A lone tyrosine stands among the glutamates of an acidic helix, one turn from a leucine that gives a binder a second hydrophobic surface to rest on. That helix and a short neighboring strand form most of the site on our target, a HicB-like antitoxin domain-containing protein from Chloroflexota.

Target sequence: MRQGEWMEYTVIIRKAPDGFYIASCPLIPEAHAQGKTYEECLANIKEVLELCIEYRKERGEEIPREIEAKKVTVAI

Starting nanobody: QLQLVESGGGLVQAGGSLRLSCTASGSTRVMGWFRQGPGKEREFVAVIVVRNLSSYYVDSVKGRFTISRDNAKNTLYLQMNSLKSEDTAVYYCAALPDTDDNRIYWGKGTRVTVSS

Co-folded model of the target and the binder:
Amino acid sequence: MRQGEWMEYTVIIRKAPDGFYIASCPLIPEAHAQGKTYEECLANIKEVLELCIEYRKERGEEIPREIEAKKVTVAI
Amino acid sequence: QLQLVESGGGLVQAGGSLRLSCTASGSTRVMGWFRQGPGKEREFVAVIVVRNLSSYYVDSVKGRFTISRDNAKNTLYLQMNSLKSEDTAVYYCAALPDTDDNRIYWGKGTRVTVSS
Repeated sequence: MRQGEWMEYTVIIRKAPDGFYIASCPLIPEAHAQGKTYEECLANIKEVLELCIEYRKERGEEIPREIEAKKVTVAI
Repeated sequence: QLQLVESGGGLVQAGGSLRLSCTASGSTRVMGWFRQGPGKEREFVAVIVVRNLSSYYVDSVKGRFTISRDNAKNTLYLQMNSLKSEDTAVYYCAALPDTDDNRIYWGKGTRVTVSS
């Protein structure tokens, strides 16, 4: 486990038609990953998020802080 | 200190291909390619997770570019096919080291110019 400050981010994981899992992060929209299993996909998006966040830090960009993820019910 | 050295950039006609390389001086856990076109901010292109070589691409290059890694040579590749003028950019290799160091490291970039 790496030492230092940690932040939590909501990721959206879906299953693609080919059976792969795909992950994205709404607050860090450039971060995407995939995996053959749910657990692999989750581990992969973690690595990609860390790369993307370190890139933002180097550019002097504010790292967005997640307040809350909410599900809302809508008519379709 | 992780050092990354890119090579393989050049001038190519639209529809052509180039292969970029990036050699790392030490172990990495995630690597990627970013690019900066004229008058634009640096943008994500592709990423590979080193432990399992899982990869992902920005939509604009999907199907045309392939990221890969030769673990024995500690070298990251970007095979760029069906090049378009909008692919013209300086391409940068990026990585997080596989150590306690949490910093992102960059190469100096390699220029790709796609002429019509």

Every structure and outcome here was predicted by computer, and none has been tested at the bench. Numbering runs sequentially along each chain, without an antibody scheme, and residues belong to the binder unless marked as the target's.

At the start, F34, R42, I104 and W106 surrounded that tyrosine, target Y55. The first binding loop, CDR1, lay against the helix, while CDR2 reached the strand at target H32 to Q34. Each candidate was built from the best design so far, the reference, and compared with it.

With S55T in place, predicted binding was about the same as for the starting design. This residue at the end of CDR2 hydrogen-bonded to target Q34 through its backbone, which threonine did just as serine had. The substitution was not kept.

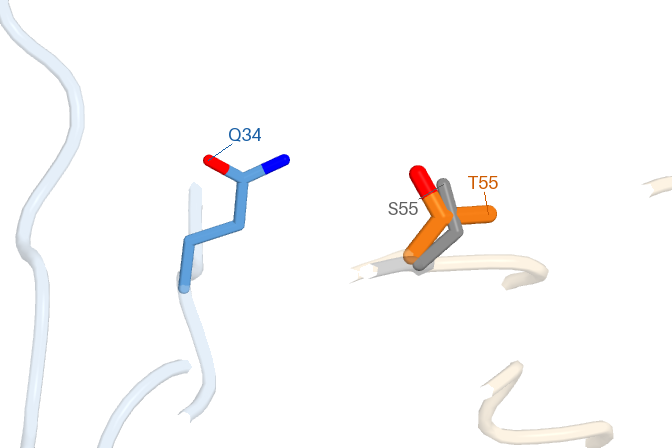
S55T beside target Q34, with the old side chain in gray, the new one in orange and the target in blue. Each close-up shows one of several predicted models, with close polar atoms joined by dashes; the discussion ignores those that don't recur across predictions.

Put simply, D100R left the binder predicted to stick just as before. Aspartate in CDR3 had only grazed target R2, and arginine only grazed target Q3. The position was probably too peripheral for a charge reversal to matter, and the reference stood.

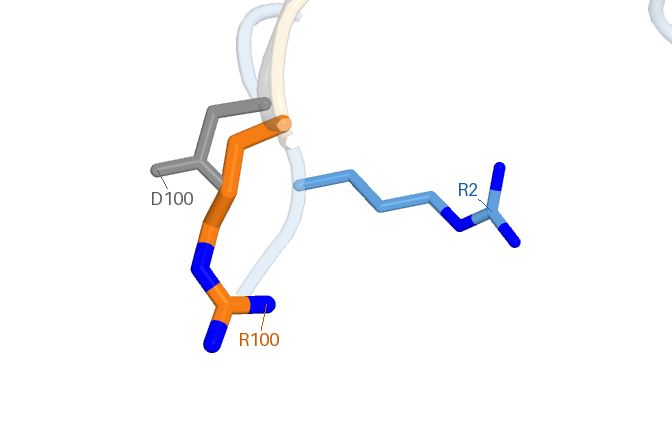
D100R, shown with target R2.

The R29Y+S55L+Y56T combination seemed to hurt predicted binding. In the reference, R29 formed salt bridges with target E47 and E50, S55 bonded to target Q34, and Y56 rested on target H32 and A33. The candidate could not be placed reliably, so no single substitution could be blamed, and all three were dropped.

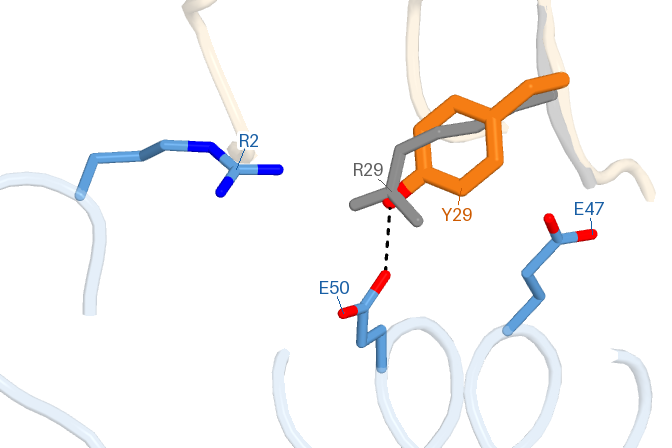
R29Y, shown with target R2, E47 and E50.

N52D+S54M+S55T raised predicted binding and became the reference. At position 54, serine's hydrogen bonds gave way to a methionine lying across target A33, Q34 and N44, plausibly burying more surface between strand and helix. D52 kept a hydrogen bond to target N44 but lost one to target E40, now a nearby like charge, and T55 only brushed target Q34. Methionine looked the likeliest contributor, though this candidate alone could not separate the three.

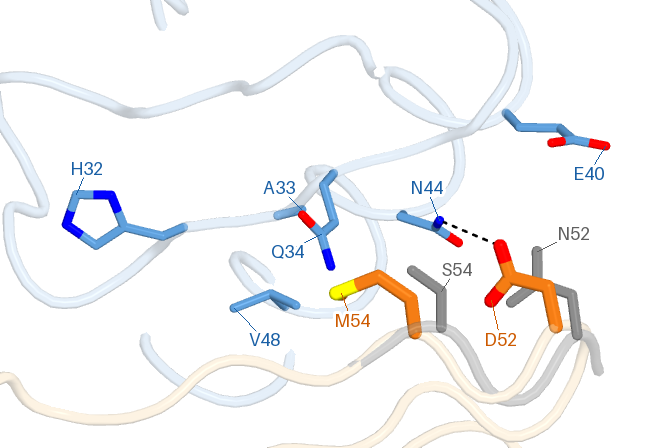
S54M and N52D, with target residues including A33, Q34, E40 and N44.

With R51M+M54N+N102K, the binder was predicted to grip far worse. The substitutions removed an arginine that hydrogen-bonded to target N44, replaced the newly packed methionine, and put a positive charge where N102 had touched target R2. Any of these might have been costly, but no trustworthy pose emerged to tell them apart.

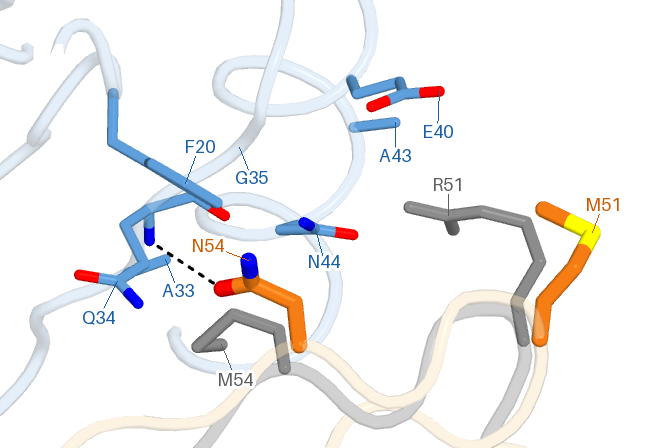
M54N and R51M, with target residues including A33, Q34, E40 and N44.

For N102E, binding was expected to fall far below that of the reference. The neutral asparagine in CDR3 had leaned on target R2, so glutamate might have looked a natural partner. Perhaps the acidic helix nearby repelled it, but without a dependable pose that remained a guess.

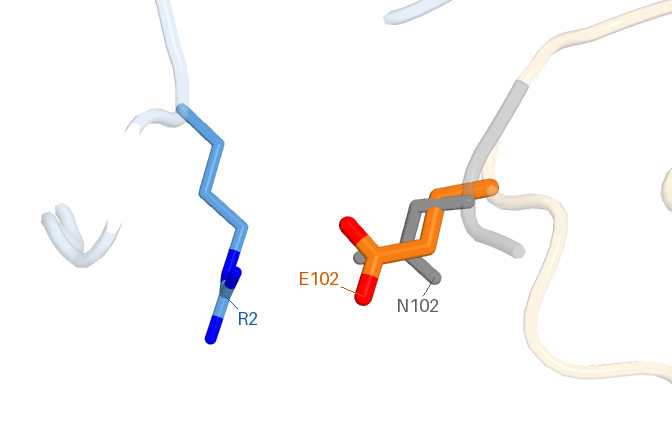
N102E, shown with target R2.

With Y56N in place, modelled binding was stronger, and the reference was updated. Sitting just past CDR2, asparagine kept tyrosine's contact with target H32 and added a hydrogen bond to target Q34. Elsewhere, F44 met target E30 and V47 met target L51, while V49 left target N44. A smaller side chain may have let the nanobody settle differently against the site.

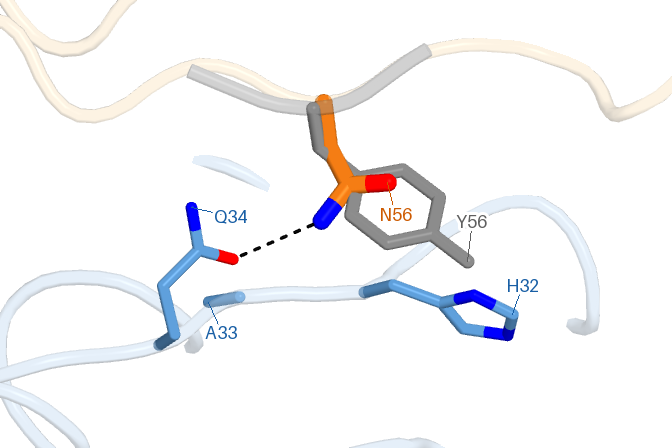
Y56N beside target H32, A33 and Q34.

N56S made the binder stick more tightly still in the prediction, and it was carried forward. Serine gave up the bond to target Q34, stayed against target H32 and hydrogen-bonded to that residue's backbone. A short hydroxyl side chain apparently suited a close approach to the strand better than the amide or the ring had.

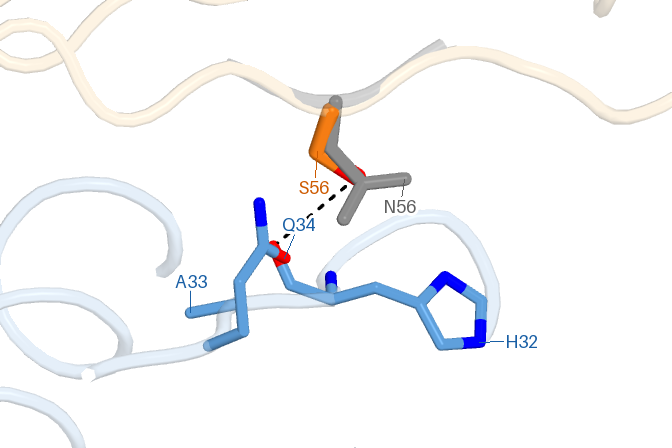
N56S beside target H32, A33 and Q34.

The I104G substitution seemed to help predicted binding and joined the reference. Isoleucine, late in CDR3, had touched target L51, E54, Y55 and E58, whereas glycine offered a backbone hydrogen bond to target E54. F44 also reached target C52, although R42 lost its backbone bond to target Y55 and V47 left target L51. Removing the side chain may have let the loop approach the helix more comfortably, despite all the packing given up.

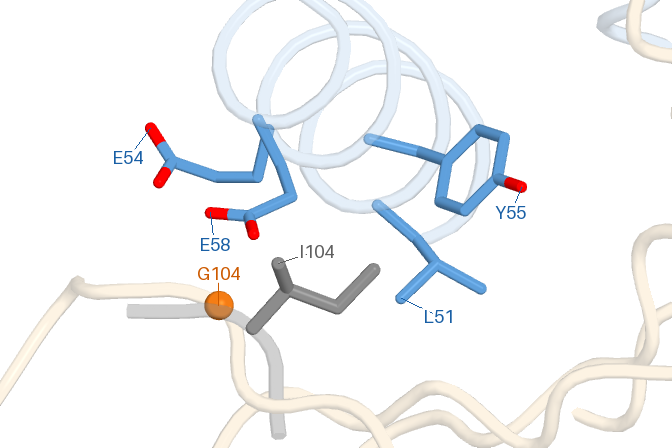
I104G, shown with target L51, E54, Y55 and E58.

M31Y+V47I+D52Y lowered predicted binding sharply. Position 31 still hardly reached target L51, I47 added that leucine to its contact with target V48, and Y52 lay against target E40 and N44 without aspartate's hydrogen bond. R51 lost its own bond to target N44, and V30 and F44 each lost packing. The added bulk may have unseated the binder, and a new salt bridge from R42 to target E61 did not make up for it.

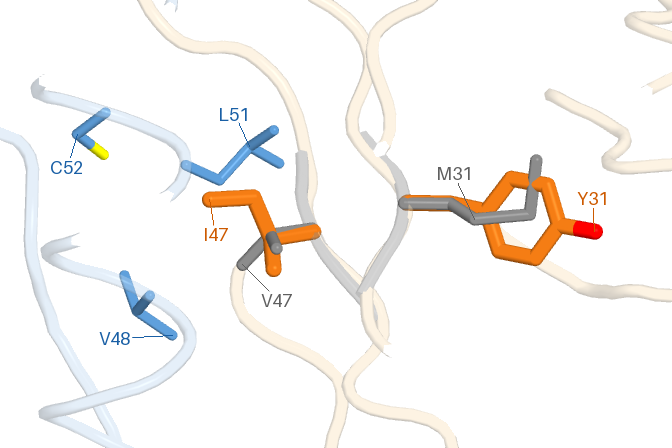
V47I and M31Y, shown with target V48, L51 and C52.

With M54S, the modelled grip was far worse. Serine recovered its original hydrogen bonds to target N44 and the backbone of target Q34, but methionine's packing across target A33, Q34 and N44 was gone. This candidate isolated position 54, and it suggested that covering this patch was worth more than hydrogen-bonding to it.

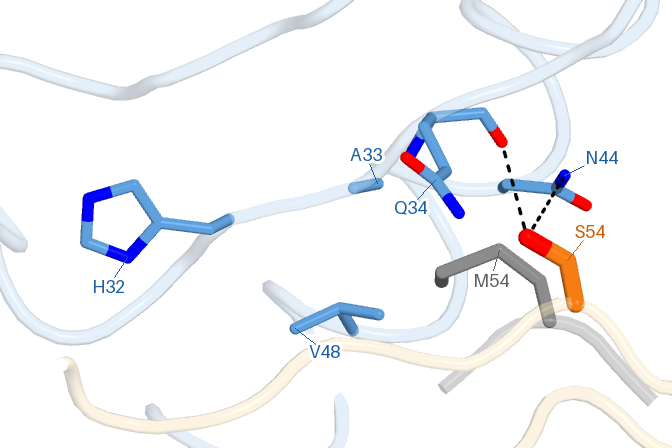
M54S, with target residues including A33, Q34 and N44.

Once M54S+S56Y+G104I restored three starting residues, binding was expected to drop far below that of the reference. S54 made its hydrogen bonds, Y56 rested on target H32 without bonding to its backbone, and I104 spread over the helix again. E41 regained a salt bridge with target R59, while F44 left target E30. The loss agreed with the earlier single substitutions, though its share among the three was unknown.

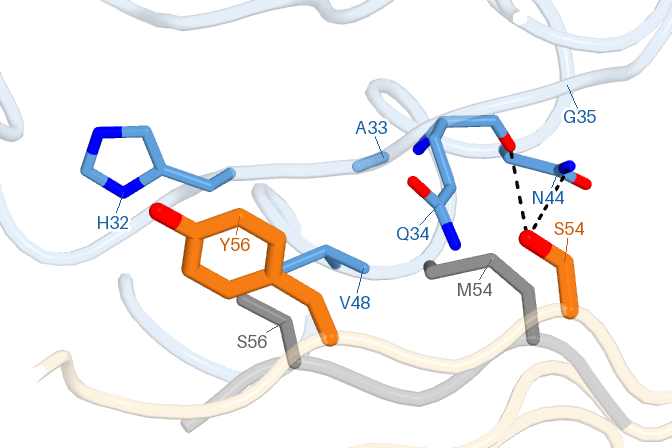
M54S and S56Y, with target residues including H32, A33, Q34 and N44.

With V49H+D52L+N102Y in place, computed binding was far weaker. V49 had sat against target E47, D52 had bonded to target N44, and N102 had skimmed target M1 and E54. Leucine could not supply that side-chain bond, and the two rings needed more room, but the modelled placement was too uncertain to reveal a cause.

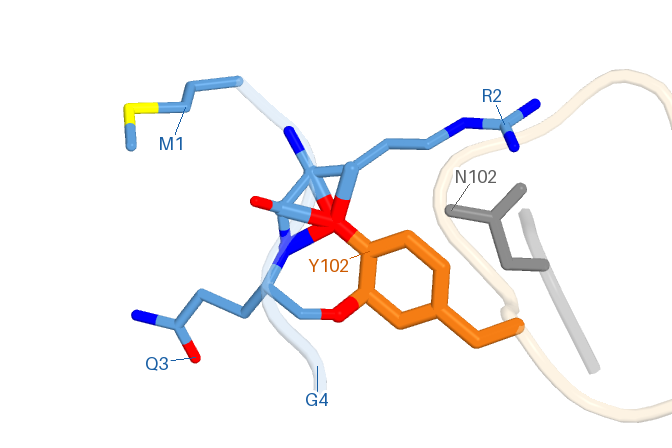
N102Y, shown with target M1, R2, Q3 and G4.

The V30T+S56G+A95F combination seemed to hurt predicted binding badly. T30 stayed on target L51 and traded packing against target E47 for a hydrogen bond. G56 lost the bond to target H32 and found no lasting contact, while F95 reached target L51 scarcely more than alanine had. T55 also lost its backbone bond to target Q34, so a loosened hold on the strand was one possible explanation.

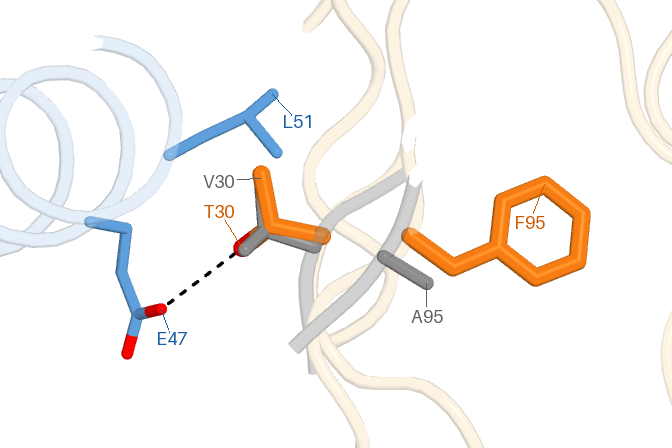
V30T and A95F, shown with target E47 and L51.

N102T kept predicted binding steady and was not adopted. Asparagine had lightly touched target M1 and E54, and threonine was similarly distant from target R2 and E54. This edge position seemed to tolerate another small, neutral residue much better than it had glutamate.

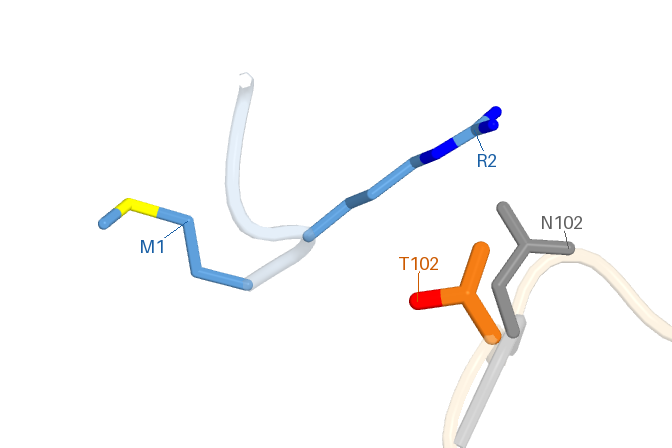
N102T, shown with target M1 and R2.

With R29Y alone, the binder was predicted to grip worse. Tyrosine still lay against target E47 and hydrogen-bonded to target E50, but arginine's salt bridges to both were lost. Although R51 picked up a salt bridge with target E47, the acidic pair appeared to prefer a positive charge at position 29.

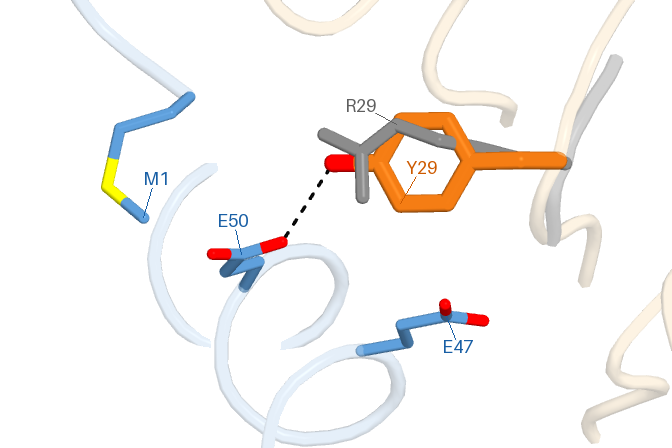
R29Y, shown with target M1, E47 and E50.

The best design overall carried N52D+S54M+S55T+Y56S+I104G. It was predicted to bind far better than the start, with a confidently modelled interface.

Final sequence: QLQLVESGGGLVQAGGSLRLSCTASGSTRVMGWFRQGPGKEREFVAVIVVRDLMTSYVDSVKGRFTISRDNAKNTLYLQMNSLKSEDTAVYYCAALPDTDDNRGYWGKGTRVTVSS

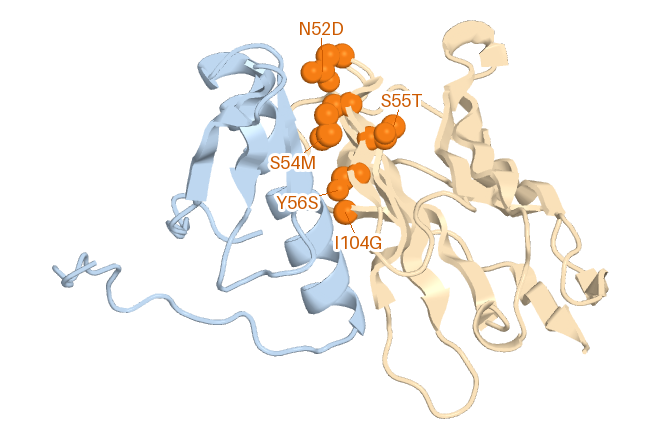
The final complex, with the target in pale blue, the binder in pale orange and the side chains that differ from the start as orange spheres.

Along the helix, the predictions favor a binder that covers target V48, L51 and Y55 with hydrophobic side chains, here V30, F34, V47, L96 and W106, with F44 against target C52. Of these, F34, F44, L96 and W106 were never varied, so their importance rests on contacts alone. Arginine is favored at 29, facing target E47 and E50, and glycine at 104, where the backbone can bond to target E54.

Toward the strand, the predictions favor methionine at 54 to cover target A33, Q34 and N44, and a small polar residue at 56, best of all serine bonded to the backbone of target H32. R51 and D52 supply hydrogen bonds to target N44, though neither was tested alone. The things to avoid are serine at 54, tyrosine at 29, glutamate at 102 and a return to bulk at 56 or 104. Larger residues at 31, 47, 49, 52 and 95 also deserve caution, although they fared poorly in combinations that left their individual effects unknown.